# Fitting a helical minibinder to a DUF2505 family protein

A binder at this site had to cover a largely greasy surface spread over helices, strands and loops, while accommodating the charged side chains scattered among them. The target was a DUF2505 family protein from unclassified Sorangiineae, possibly a single domain of it, and the binder was a three-helix protein of 71 residues. All structures and binding effects described here came from computation rather than measurement.

Target sequence: MAKDFTIRNEFFCDEDTFWEGVFLTEDFNRRLFLEVLKFPSWTATVKESGAGASKKIERIMNVVPRVGDLPAPLKKVMGDRFGYEETGTYEAATRKYAFTTKTSTMADKVHVHGSLHTEKLGDKHIARVAKVHVEVKIFMVGALAEEKFISDLRTSYETAARFTETYLKEKSLWTPPG

Starting binder: DEEEEDEEEIERLAEMSDRDLAEFIIRNLELAILVMAFGGADAIDDDFLEQVLKRLIRAFREIRELRRRRQ

Folding the sequences together gives this model.
């Protein structure tokens, strides 16, 4: 059975600042993936269409995650490099980003998709809510692998939330009350 | 539902040669390792890998026994 999980974090900025000033920018994502998460590779292409409330941003990211120190026999099983491609679409009308990811190998066995949206809590106060669906079709170990994926992804999202706060502060866009 | 899919797969795997069965088990280990990498793990999770290996080895032995009985 597939698993779903939800992650919620709050930021002291408005929704457009989060989306267009942080989440969808190359600078934020390059620093997050390469400097903070220390992934070997991140690249993206972005296509923007429409304007104002009809604005739509399509993004394709190609990511090579960090694998840690695998024992030599397991590194051989991994081959040269594992990666994944995330395809996502942001719509300004809903302030929702929907995404699907595909792994570089065995993509028919690993199915990940989800969405992020924001909720306005005040003038310069939002919640970002991420909802992720994961299914891993591994013989005998699929549920175990799904639980492991969720645990690791929660950790990555928490790190990303702390960096988002730091990033907003660096840009003088963090506006806490009082 | 995973258990039902695994049971059906065991029947199919019981008709494989030892070589093909070993290759199937190795590919499933590879996929579990890829999932660990995909989730962004900072370090090797020895407990996860141990559980994966135990389950796959147990399944390998069970399939070979089932195949032997089908001779």

In the starting model, all three binder helices met at the target's Phe139. Helix 2 also ran past target Met78, Phe82 and Met106, while helix 3 lay along Val141, Leu144 and Lys148. Each mutant was built on the current lead and compared with it. Substituted positions always belong to the binder.

## Glutamate 9 to serine, leucine 29 to valine, methionine 36 to tyrosine, glycine 40 to isoleucine

This mutant was predicted to be strongly deleterious. Glu9 in helix 1 had touched target Phe139, and Met36 in helix 2 had touched Lys148, whereas Leu29 had no steady partner. Replacing the flexible loop residue Gly40 may have strained the backbone, but no reliable complex emerged to check this against.

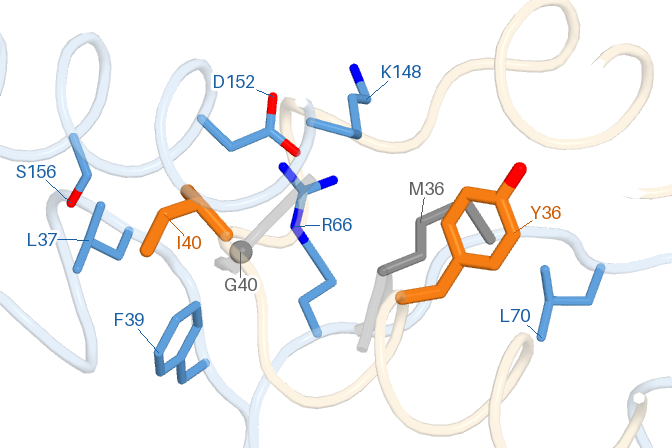
Glycine 40 to isoleucine and methionine 36 to tyrosine near target Phe39, Lys148 and Ser156, with old side chains gray, new ones orange and target residues blue. In every panel, a dashed line is a polar contact in that particular model; the discussion ignores those that don't recur across predictions.

## Aspartate 6 to glutamate, glutamate 9 to glutamine, leucine 34 to isoleucine, glycine 40 to leucine

The predicted effect was deleterious, and the binder's placement became uncertain. Asp6 in helix 1 had hydrogen-bonded to the backbone of target Met140, a geometry that a longer side chain might miss. Leu34 in helix 2 had rested against target Met78 and Phe82. Gly40 was again replaced, but no single substitution could be blamed.

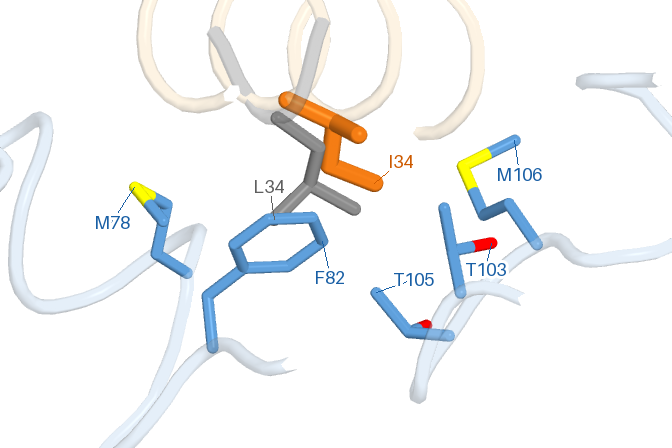
Leucine 34 to isoleucine beside target Met78, Phe82 and Met106.

## Leucine 34 to alanine

Alone, this substitution was predicted to be neutral. Alanine kept target Phe82 but no longer reached Met78, suggesting that leucine's full bulk was dispensable in this background. The starting design remained the lead.

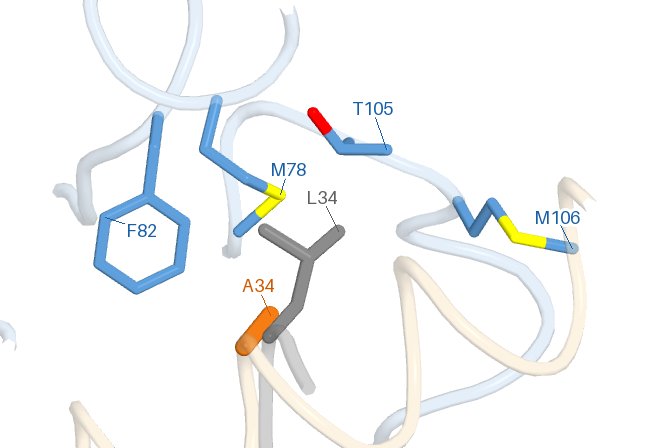
Leucine 34 to alanine beside target Met78 and Phe82.

## Leucine 13 to glutamate, asparagine 28 to histidine, leucine 29 to alanine, leucine 49 to phenylalanine

Together these were predicted to be severely deleterious, leaving no dependable model of the complex. Leu13 in helix 1 had touched target Phe139, and Asn28 in helix 2 had hydrogen-bonded to that residue's backbone. A charge beside the ring could have been costly. Leu29 and Leu49 had no lasting target contacts, so changing them may have disturbed the binder's own packing.

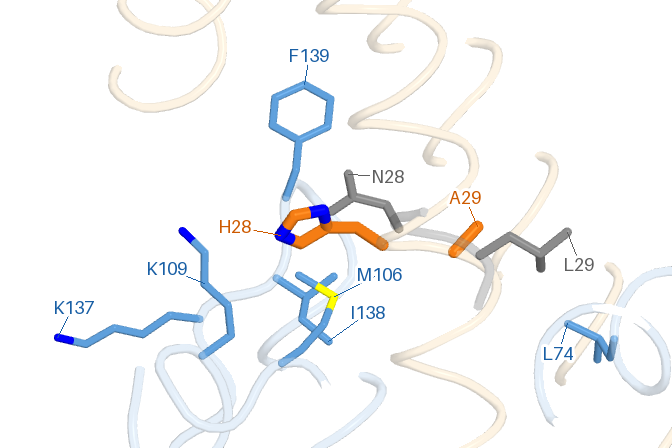
Asparagine 28 to histidine and leucine 29 to alanine, with target Leu74, Ile138 and Phe139.

## Leucine 13 to isoleucine, arginine 27 to glutamate, glutamine 51 to asparagine, valine 52 to leucine

A strongly deleterious effect was predicted. Leu13 had met target Phe139, Arg27 in helix 2 had met Met106, and Gln51 and Val52 in helix 3 had covered Leu144 and Val141. Three shape changes and a charge reversal thus affected several patches at once, and the mutant's position was too uncertain to separate them.

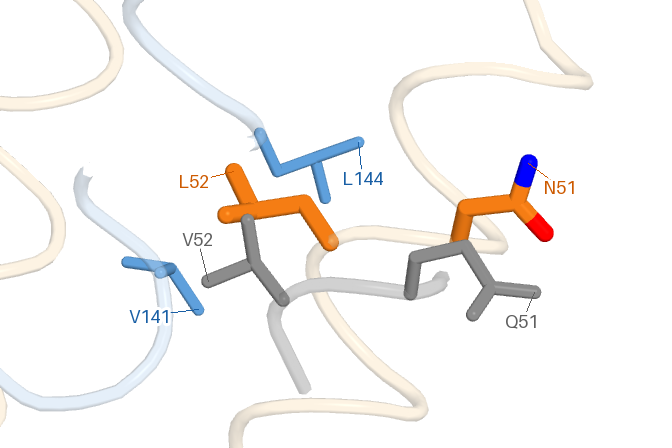
Valine 52 to leucine and glutamine 51 to asparagine against target Val141 and Leu144.

## Glutamate 2 to tyrosine, leucine 13 to tryptophan, leucine 34 to alanine, alanine 37 to aspartate

This combination was predicted to be highly deleterious and gave no trustworthy binding arrangement. Ala34 had been tolerated alone, which pointed toward the others. Tryptophan may have crowded target Phe139, and Asp37 in helix 2 put a charge where alanine had touched Phe82. Glu2 in helix 1 had hydrogen-bonded to the target backbone at Gly142 and Ala143.

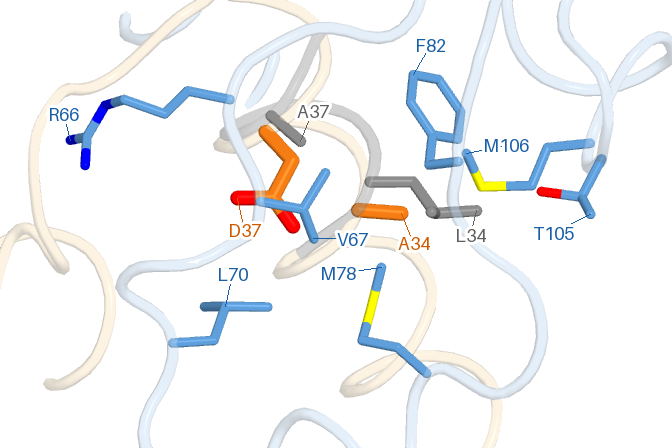
Alanine 37 to aspartate and leucine 34 to alanine near target Val67, Met78 and Phe82.

## Phenylalanine 48 to tyrosine

The added hydroxyl was predicted to be beneficial, and this mutant became the current lead. Both rings lay between helix 3 and target Leu144, Ala145 and Lys148. Tyrosine may have suited this boundary between greasy and charged surface, but no new hydrogen bond appeared, and the small contact shifts elsewhere did not clearly explain the gain.

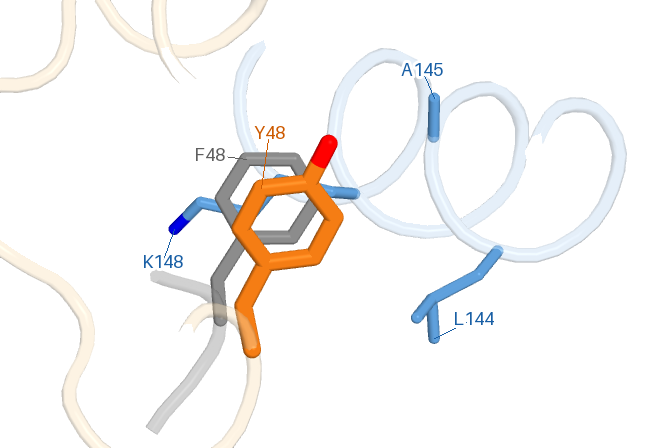
Phenylalanine 48 to tyrosine against target Leu144, Ala145 and Lys148.

## Leucine 31 to glutamate, methionine 36 to serine, alanine 37 to phenylalanine

These helix 2 substitutions were predicted to be beneficial, and all were carried forward. Glu31 gave up leucine's contact with target Ile138 but kept Met106 and formed a salt bridge with Lys109. Phe37 added target Leu70 to alanine's partners, Val67 and Phe82, while Ser36 largely withdrew from Lys148. Better hydrophobic coverage and charge pairing were both plausible contributors.

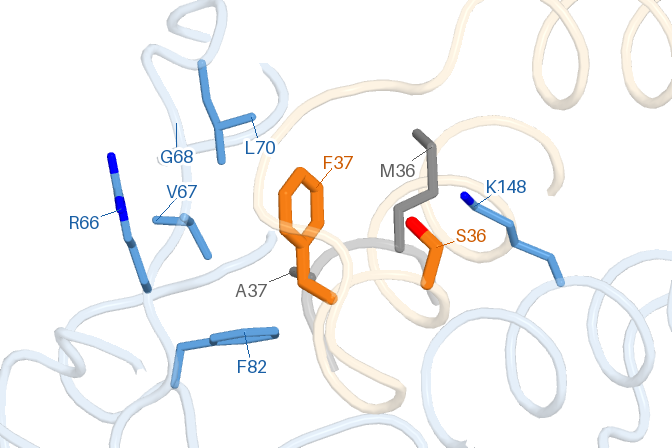
Alanine 37 to phenylalanine and methionine 36 to serine, with target Val67, Leu70, Phe82 and Lys148.

## Phenylalanine 24 to arginine, glutamate 31 to leucine, aspartate 42 to tyrosine, valine 52 to phenylalanine

The prediction here was strongly deleterious, with no credible docked structure. Arginine replaced a helix 2 ring that had touched target Phe139, and phenylalanine may have been too large against Val141 and Leu144. The loop residue Asp42 had lain by target Arg66 and Gly68. Leu31 could not form the salt bridge, although earlier leads had managed without it.

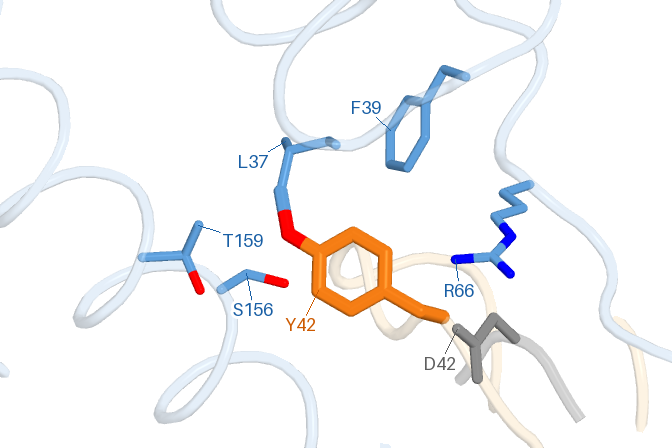
Aspartate 42 to tyrosine near target Phe39, Arg66 and Ser156.

## Glutamate 7 to alanine

This substitution was predicted to be neutral and was not kept. Neither side chain at this helix 1 position engaged the target steadily, so removing the charge probably mattered little.

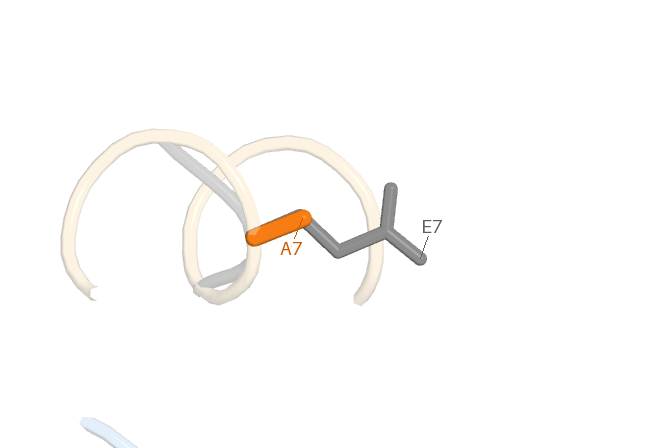
Glutamate 7 to alanine, with no target residue close enough to draw.

## Valine 52 to alanine

Shortening this helix 3 residue had a neutral predicted effect, leaving the lead unchanged. Alanine only grazed target Val141 and Leu144, and binder Leu56 also lost Val141. Tight packing here was apparently not essential.

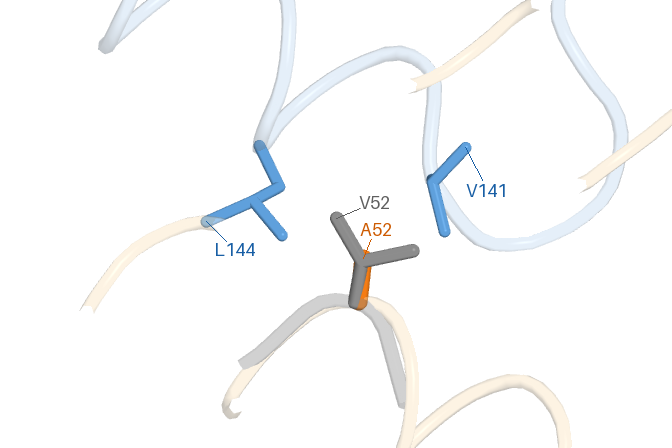
Valine 52 to alanine beside target Val141 and Leu144.

## Phenylalanine 37 to tyrosine

Tyrosine was predicted to be neutral, so phenylalanine stayed. Both rings touched target Val67, Leu70 and Phe82, and the hydroxyl found no evident partner.

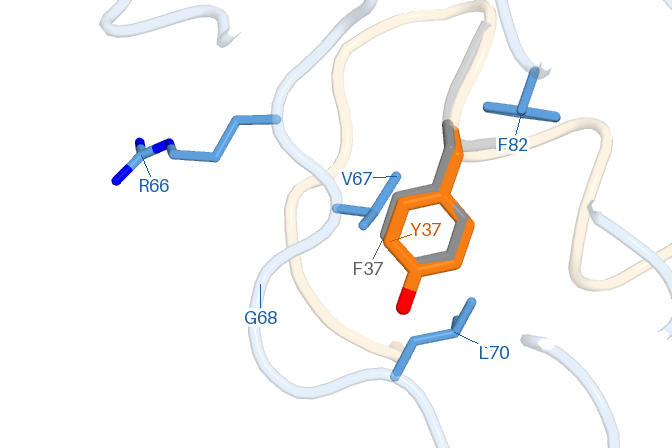
Phenylalanine 37 to tyrosine among target Val67, Leu70 and Phe82.

## Glutamate 31 to arginine

The charge reversal was predicted to be neutral and was not adopted. Arginine replaced the salt bridge with a like charge near target Lys109, but kept Met106 and reached Ile138. Either the extra packing compensated or the salt bridge had contributed little.

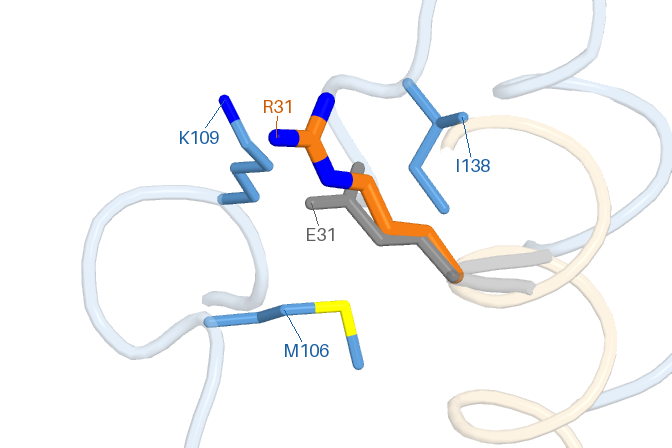
Glutamate 31 to arginine beside target Met106, Lys109 and Ile138.

## Glutamate 5 to alanine, asparagine 28 to glutamine, glutamate 30 to leucine, phenylalanine 38 to leucine

This mutant was predicted to be beneficial and became the current lead. In helix 2, Leu30 lay on target Val77 and Met78, a greasy patch that probably suited it better than glutamate, which had touched Leu74 and Val77. Gln28 traded the hydrogen bond to target Phe139's backbone for one to Lys109, while still touching Phe139.

The smaller Leu38 kept target Phe82, Thr103 and Phe149, gained Tyr84, and released Gly83, Thr105 and Met106. Position 5 in helix 1 stayed clear of the target. The gain could only be assigned to the group.

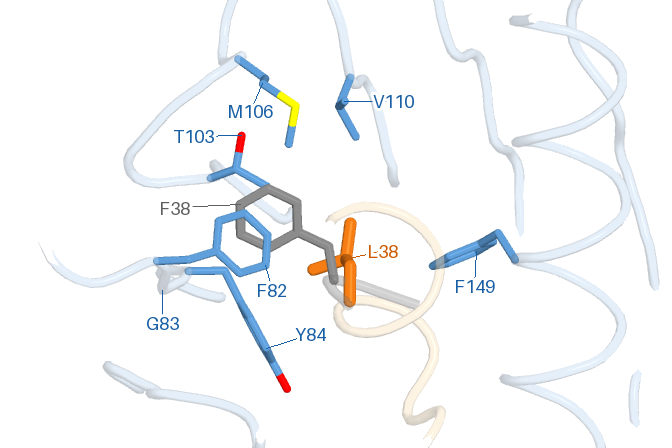
Phenylalanine 38 to leucine among target Phe82, Tyr84, Thr103 and Phe149.

## Glutamate 15 to arginine, leucine 34 to alanine, aspartate 42 to glycine, leucine 56 to isoleucine

The set was predicted to be strongly deleterious. Ala34 retained target Met78 and Phe82 but lost Met106, and Ile56 in helix 3 loosened its hold on Val141. Position 15 remained off the interface, while Gly42 may have made the loop floppier. Ala34 had been neutral earlier, so either the other substitutions mattered or Leu34 counted for more beside the smaller Leu38.

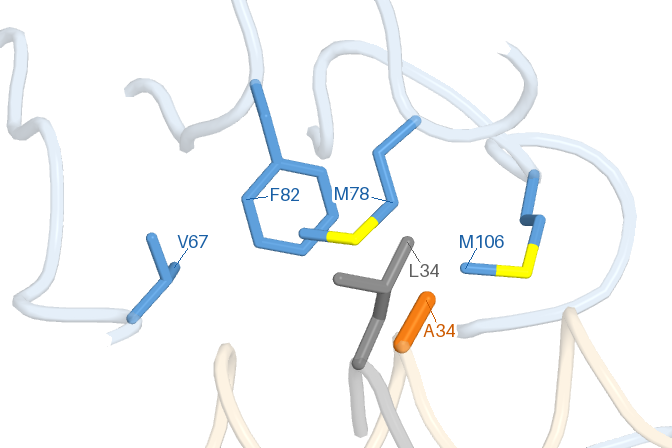
Leucine 34 to alanine, with target Met78, Phe82 and Met106.

## Leucine 30 to phenylalanine, valine 35 to glutamine, isoleucine 44 to serine, leucine 56 to methionine

A large deleterious effect was predicted. Val35 in helix 2 had nestled among target Met106, Val136, Ala145 and Phe149, whereas glutamine touched only Val110. A polar amide in that greasy pocket was a likely cause, though it was never tested alone. Phe30 also lost target Val77, the loop residue Ser44 left Leu70, and Met56 kept Val141.

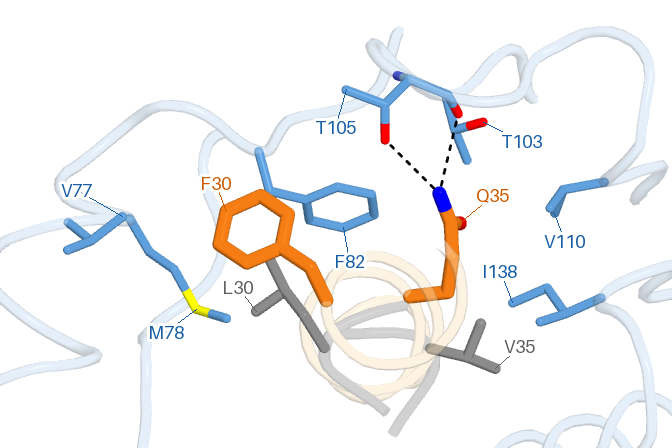
Valine 35 to glutamine and leucine 30 to phenylalanine, with target Val77, Met78, Val110 and Ile138.

## What the predictions favored at this site

The best design carried Ala5, Gln28, Leu30, Glu31, Ser36, Phe37, Leu38 and Tyr48. It was predicted to be far better than the start, with a confidently modelled interface.

Final binder: DEEEADEEEIERLAEMSDRDLAEFIIRQLLEAILVSFLGGADAIDDDYLEQVLKRLIRAFREIRELRRRRQ

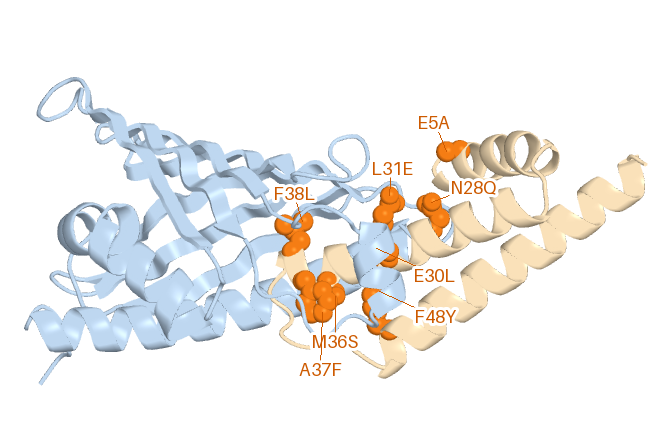
The final complex, with the target pale blue, the binder pale orange and side chains that differ from the start as orange spheres.

The predictions favored a mostly hydrophobic cradle for target Phe139, including binder Ile10, Leu13, Phe24, Ile25, Ala59 and Ile63, with Asp6 bonding to the neighbouring backbone. On helix 2, they favored aliphatic residues at 30, 35 and 38 and an aromatic ring at 37. Tyrosine at 48, beside target Lys148, was the only individually demonstrated predicted gain. Position 31 accepted a long side chain of either charge, and positions 7, 34 and 52 each tolerated alanine when changed alone.

The substitutions to avoid were less certain because they came in groups. The predictions disfavored mutants that placed charges against target Phe139 or Phe82, put a polar residue at binder position 35, or replaced the binder's Leu13 or Gly40.